# Nanobody design review: UPF0235 protein KKY_3248

The target is the UPF0235 protein KKY_3248 from Devosiaceae, or possibly one domain of it.

Target sequence: MTGPTFYTLLADGARVGLRVTPNADANRIEGARIRADGACLLAVRVCAPPDKGAANTAVIALLAKALSLPKSALTLASGQTSRTKVILVRGEPGPLFSALESLAAR

The site comprises a strand from Y7 to L10, the loops flanking it, and a helix face bearing P93, G94, F97 and E101. The binder is a 125-residue nanobody, numbered sequentially along its chain.

Starting design: QVQLQESGGGLVQAGGSLRLSCAASGRTSSTLIMGWFRQAPGKEREFVAAIVFFVDGTKYVDSVKGRFTISRDNSKNTVYLEMNSLKPEDTAVYYCGASKSFTWGLFSSDAYDYWGQGTQVTVSS

Co-folded model of the target and the binder:
Amino acid sequence: MTGPTFYTLLADGARVGLRVTPNADANRIEGARIRADGACLLAVRVCAPPDKGAANTAVIALLAKALSLPKSALTLASGQTSRTKVILVRGEPGPLFSALESLAAR
Amino acid sequence: QVQLQESGGGLVQAGGSLRLSCAASGRTSSTLIMGWFRQAPGKEREFVAAIVFFVDGTKYVDSVKGRFTISRDNSKNTVYLEMNSLKPEDTAVYYCGASKSFTWGLFSSDAYDYWGQGTQVTVSS
């Protein structure tokens, strides 16, 4: 049950912190990464370029698929032009906890 | 908008037992976790135990594992701490905390939104 702290659960969803690499060779979630300061982010690679929100759209699609949720349940809360992003995910905390812990273990 | 009230503290001899209760009232529906902390004189507040409401999950600080049990009354927003095999070093004011959010590794008091007034536990040698 010990997992990284890249997410925070709420009664109606989660806040998920990501480190995004655009222009990658594949769309892939690479698991949790811990920074030197102790902060933890979910590493994500997307083929899309960073321009004009293309990477953000690809990140939302990839994460939604990984969580088995519609894209409409996910919203970019911060990091529009940054590799460090926060996504709000709507959903029940129990199922979200299980899914997010599975992503952390990658 | 959540009020917490602890009870059950007192004086007990080493090796004895106590059961602490924490009753939550108010807007409790968004609470995801409740926990117990303790603070001895001259020391920092220390995490003791927590219970997660949306999965079967409990967590304990290593020094109390096997001696303390946290549990919850499902029909009432009350959390218990059953303390067995008490030692003088368990002497402290015990505080109940509650949070509307949950994140892994949450052993810091800064992560809890609501607190009770505390109840004194004194373990004599």

At the outset, binder L32 in CDR1 lies against target L9, L10 and A11. In CDR2, F54 covers target L9, P93, G94 and F97, and V55 also meets F97. In CDR3, F102 touches target L9 and F97 and forms a backbone-to-backbone hydrogen bond with L9, T103 bonds to the backbone of target Y7, and W104 rests on target T5.

Every structure and outcome here is a computed prediction, with no laboratory measurement behind it. Each variant is built on and compared with the parent, the best design so far, and all edits are to the binder.

## The binder loops around target L9

With S30K+L32Y+F54L, the complex is predicted to form far less readily. Binder S30 only grazes target A11 in the parent, whereas L32 and F54 cover hydrophobic surface around target L9. Enlarging one and shrinking the other may spoil that fit, but the variant has no reliable pose to show which edit matters.

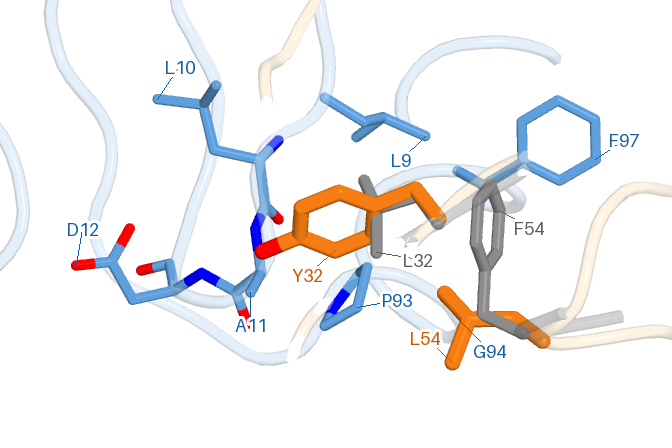
F54L and L32Y overlaid on the parent's pose near target L9, L10, A11 and F97, with old side chains gray, new ones orange and target residues blue. Only one of the repeated predictions is pictured each time, with dashes for its possible hydrogen bonds; the text counts only contacts that most of the models share.

Given I33V+K100R, predicted binding rises, and this variant becomes the parent. Binder position 33 has no stable target contact before or after, and R100 skims target L9, L10 and A11 just as the lysine does. The contacts of these conservative edits do not explain the gain.

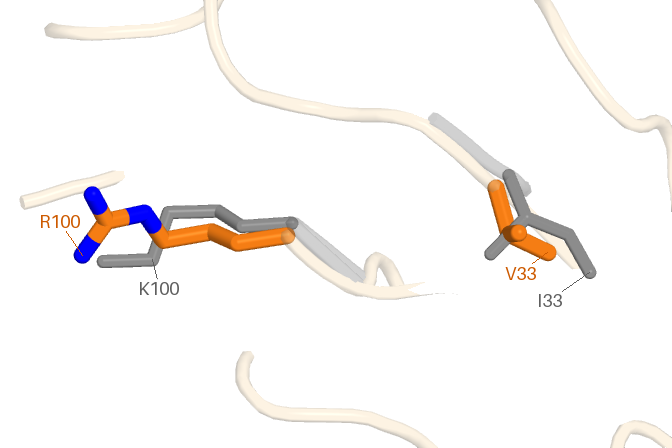
K100R and I33V, with no target residue close enough to draw.

The predicted effect of F54Q+L106K on binding is strongly negative, and the binder cannot be placed with confidence. Binder L106 only brushes target M1, so the likelier cause is a polar glutamine replacing the ring over target L9 and the helix, although the edits are not separated.

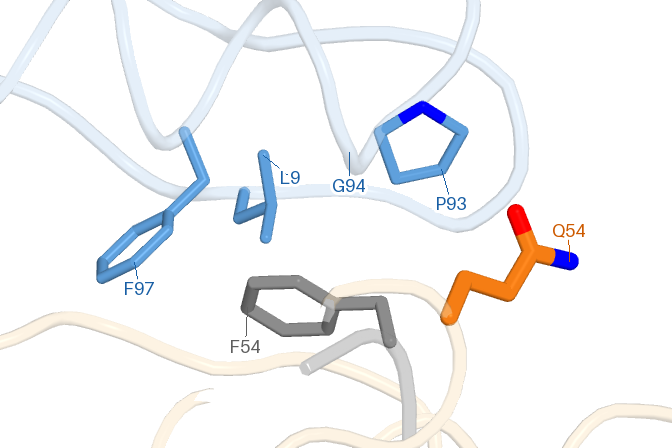
F54Q beside target L9, P93, G94 and F97.

## CDR3 along the strand and N-terminus

S101K+F102I+W104L is expected to make a far looser binder than the parent. In this parent, F102 meets target L9 and F97, while W104 lies against target M1 to P4 and F97 and hydrogen-bonds to target E101. No dependable pose emerges. Losing both aromatic side chains could be responsible, as could the lysine placed beside the strand.

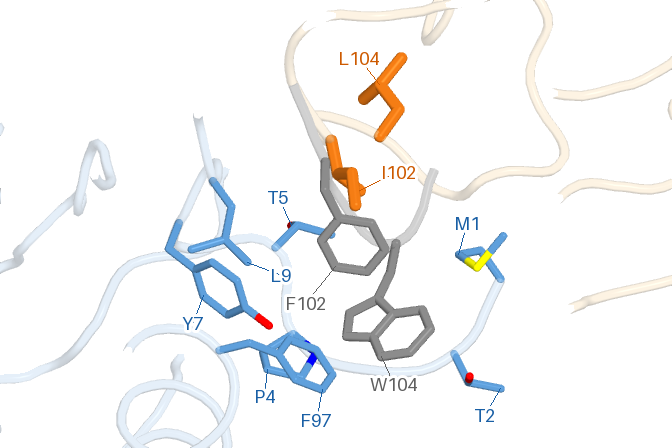
W104L and F102I overlaid on the parent's pose near target M1, T2, P4, L9 and F97.

The F102Y+W104R variant is predicted to bind about as well as the parent and is not kept. Binder Y102 preserves the backbone bond and the packing on target L9 and F97, and also reaches Y7. Binder R104 stays along the target's N-terminus, leaves F97 and forms a salt bridge with target E101. Retaining a ring at 102 and a polar partner for that glutamate may be why the pair is tolerated.

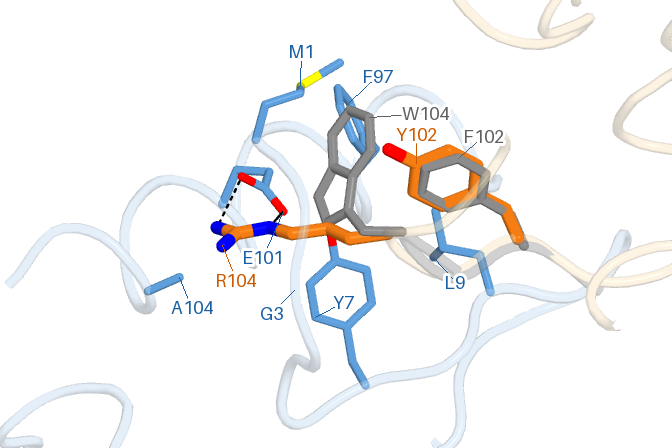
W104R and F102Y with target M1, Y7, L9, F97 and E101.

S101F+F107L is computed to be roughly affinity-neutral, so the parent stands. Binder F101 settles against target T8 and L10, which the serine scarcely reaches, and L107 gains a faint touch on target T2. The added contact brings no evident benefit.

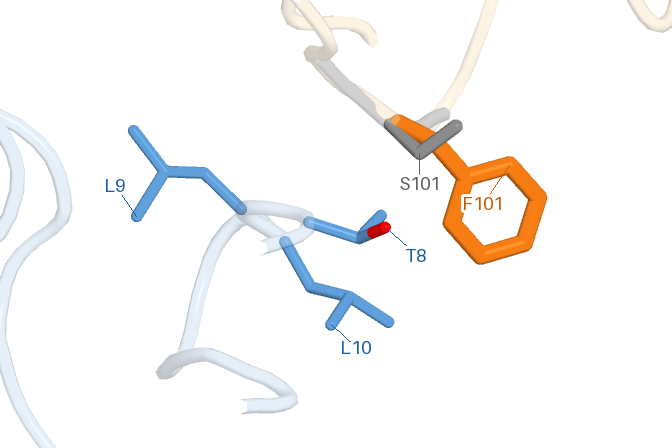
S101F beside target T8, L9 and L10.

With F107A alone, the complex is predicted to form about as readily, and the parent is again retained. Neither side chain holds a steady target contact, which suggests that this ring contributes little to the interface.

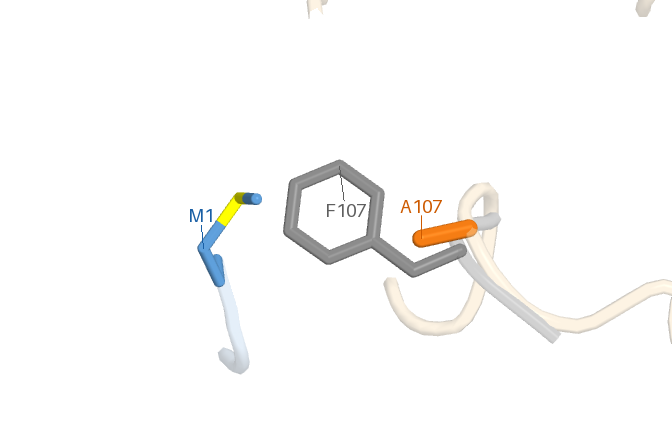
F107A near target M1.

Given F102D+F107V, predicted binding drops steeply and the pose becomes uncertain. Since binder position 107 accepts alanine, suspicion falls on F102D. It removes the ring from target L9 and F97 and brings in a carboxylate, which is costly to bury against nonpolar surface.

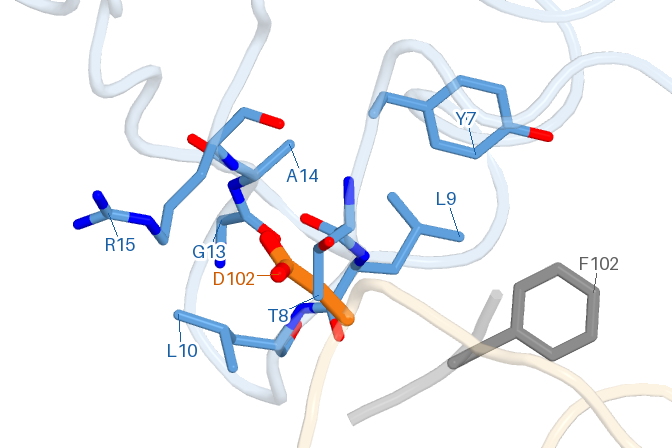
F102D overlaid on the parent's pose near target Y7, T8, L9, L10 and R15.

## The patch between strand and helix

The modelled effect of F54G+L106D+F107I is strongly negative, with no trustworthy pose. Glycine leaves no side chain to cover target L9, P93, G94 and F97, and may loosen CDR2. Binder positions 106 and 107 have little contact to lose, though the new charge could also hurt.

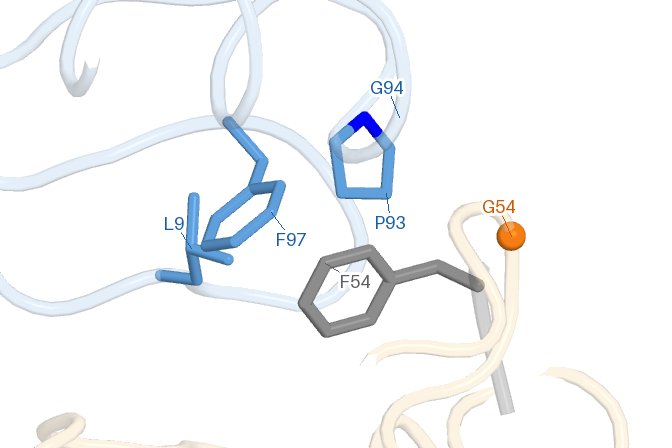
F54G with target L9, P93, G94 and F97.

F54V+S101G+F102Y is predicted to give a much looser binder, again without a settled pose. Binder Y102 is tolerated alongside W104R, making the other edits more plausible causes. Valine probably cannot span the patch as phenylalanine does, and glycine may make CDR3 too flexible beside its backbone bond to target L9.

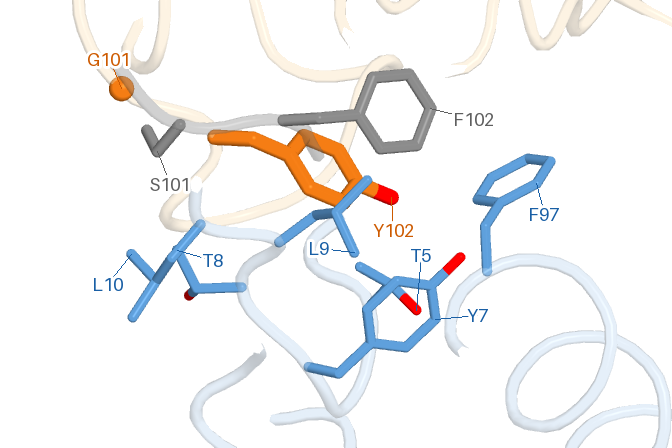
F102Y and S101G near target Y7, T8, L9, L10 and F97.

## The strand face at target T8 and L10

The S101E variant is expected to bind more tightly than the parent, and replaces it. Where serine hardly meets the strand, binder E101 lies against target T8 and L10 and forms a salt bridge with target R15. Binder F102 also gains contact with target Y7. Glutamate seems to suit this spot because its methylene groups can pack while its charged tip reaches the arginine, a pairing unavailable to phenylalanine.

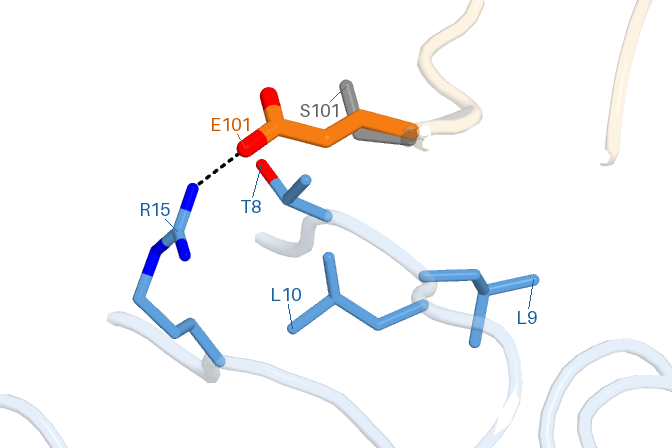
S101E with target T8, L9, L10 and R15.

Binder E101D is computed to be strongly affinity-reducing. Aspartate keeps the charge and the contact with target T8, but loses target L10 and the bridge to R15. Serine also lacks that bridge, so the penalty may partly reflect a shorter side chain leaving its charge unpaired near the strand.

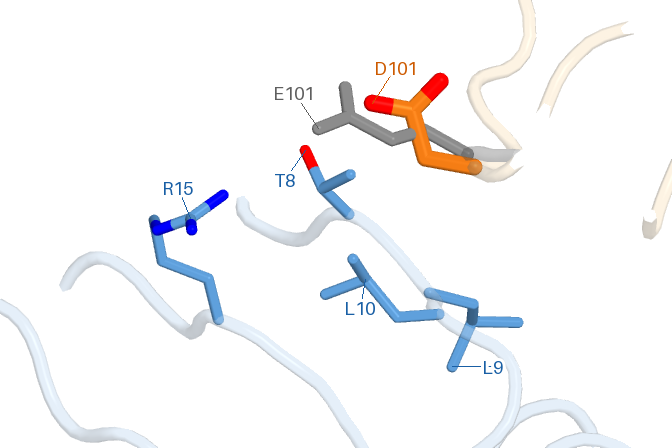
Binder E101D with target T8, L9, L10 and R15.

If the binder undergoes F54N+E101Q, the complex is predicted to form far less readily, and its geometry is unresolved. Glutamine keeps the length at 101 but lacks the charge for a salt bridge with target R15, while asparagine offers a small polar group to the hydrophobic patch. Either or both could account for the loss.

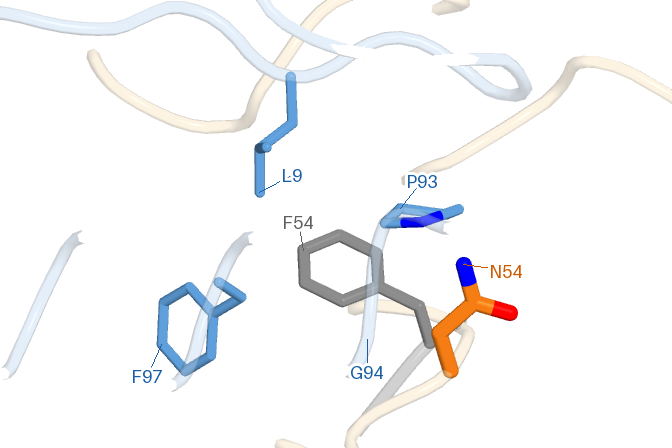
F54N overlaid on the parent's pose near target L9, P93, G94 and F97.

## CDR2 and the helix face

Given G57I+R100T+T103N, predicted binding rises, and all three edits pass into the parent. Binder I57 reaches target F97, where glycine makes no lasting contact. Binder T100 still only skims target L9 to A11, and N103 meets target T8 as the parent's threonine does. Meanwhile, binder F54 loses target G94 and binder F102 loses target Y7. Extra hydrophobic cover on F97 is a plausible source of the gain, but no variant isolates it.

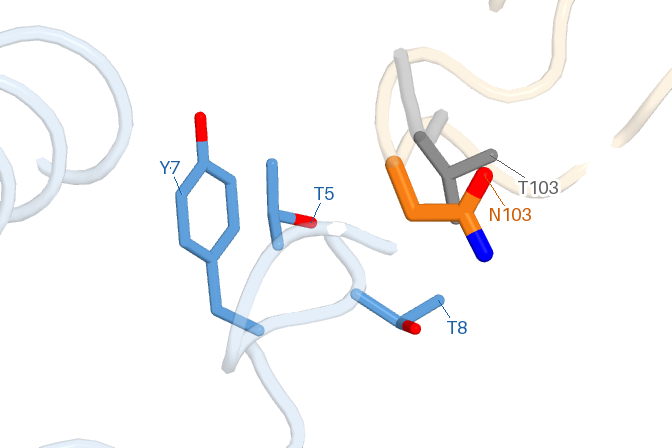
T103N beside target T5, Y7 and T8.

The predicted effect of F54K on binding is negative. Lysine keeps target P93 but gives up L9 and F97. Binder F102 also loses target F97, and binder W104 loses target T5. Binder N103 gains packing on target T5 and hydrogen bonds to the backbone of T5 and Y7, which apparently do not compensate. This lone edit is the most direct evidence for the value of F54.

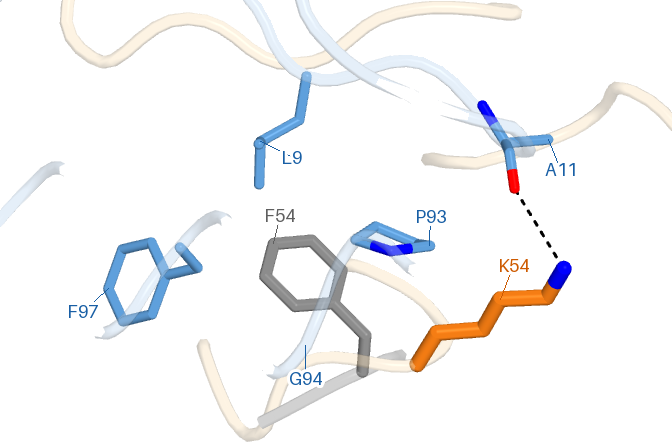
F54K with target L9, A11, P93, G94 and F97.

S30W+V55L is expected to make a looser binder than the parent. Binder W30 gains packing against target A11 and D12, and L55 still meets target F97. However, binder F54 comes away from target L9 and F97, and binder W104 from target T5. The added bulk may shift the loops, buying contact at the rim at the expense of the centre.

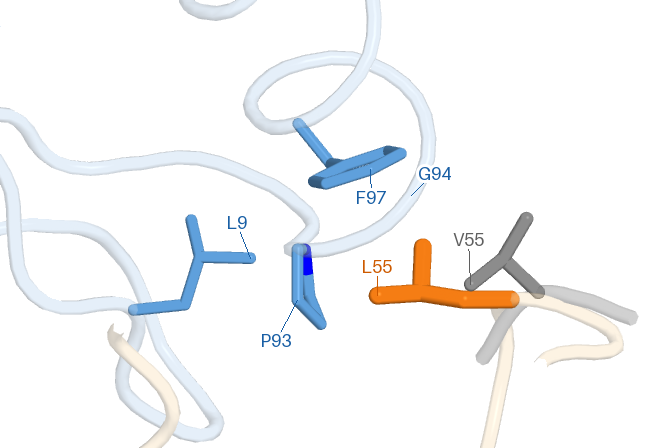
V55L near target L9, P93, G94 and F97.

The F54L+T100L+E101F variant is predicted to bind far less tightly than the parent. Binder L100 remains marginal, and F101 touches target T8 as the parent's glutamate does. The visible change is that binder L54 holds target P93 but loses L9 and F97. Hydrophobicity alone may therefore be insufficient at 54, though the other edits, including the lost charge, may contribute.

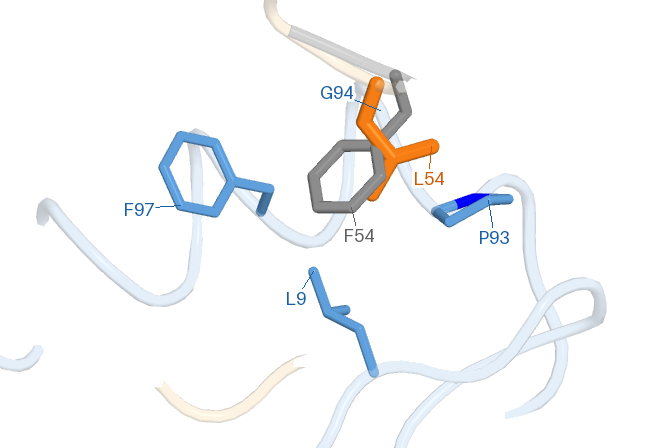
F54L with target L9, P93, G94 and F97.

## The interface as a whole

The best design carries I33V+G57I+K100T+S101E+T103N relative to the start, with position 100 passing through arginine. It is predicted to bind far better than the starting design, and its interface is modelled with confidence.

Final design: QVQLQESGGGLVQAGGSLRLSCAASGRTSSTLVMGWFRQAPGKEREFVAAIVFFVDITKYVDSVKGRFTISRDNSKNTVYLEMNSLKPEDTAVYYCGASTEFNWGLFSSDAYDYWGQGTQVTVSS

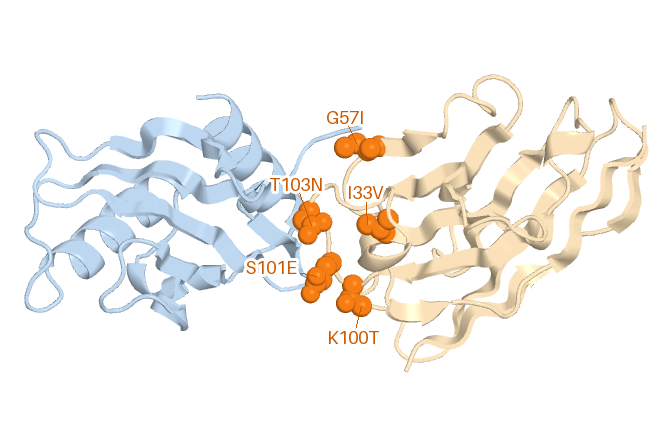
The final complex, with the target pale blue, the binder pale orange and side chains that differ from the start as orange spheres.

The predictions favor a binder that covers target L9 and F97 with aromatic rings and surrounds them with aliphatic side chains. Binder F54 spans strand and helix, and every variant replacing it fares worse, although only F54K tests the position alone. Position 102 supplies a ring and the backbone bond to target L9, with phenylalanine retained and tyrosine apparently acceptable. Binder L32 covers target L9 to A11, while V55 and I57 adjoin target F97.

At the edges, the predictions favor glutamate at binder position 101. Its salt bridge to target R15 appears when it is introduced, but only packing on T8 persists in the final model, so the bridge may not be the whole explanation. Binder position 104 appears to suit a large side chain that can follow the N-terminus and bond to target E101, whereas 107 tolerates a much smaller one. The changes to avoid are aspartate at binder 101, loss of the rings at 54 or 102, and added bulk that draws F54 away from target L9 and F97.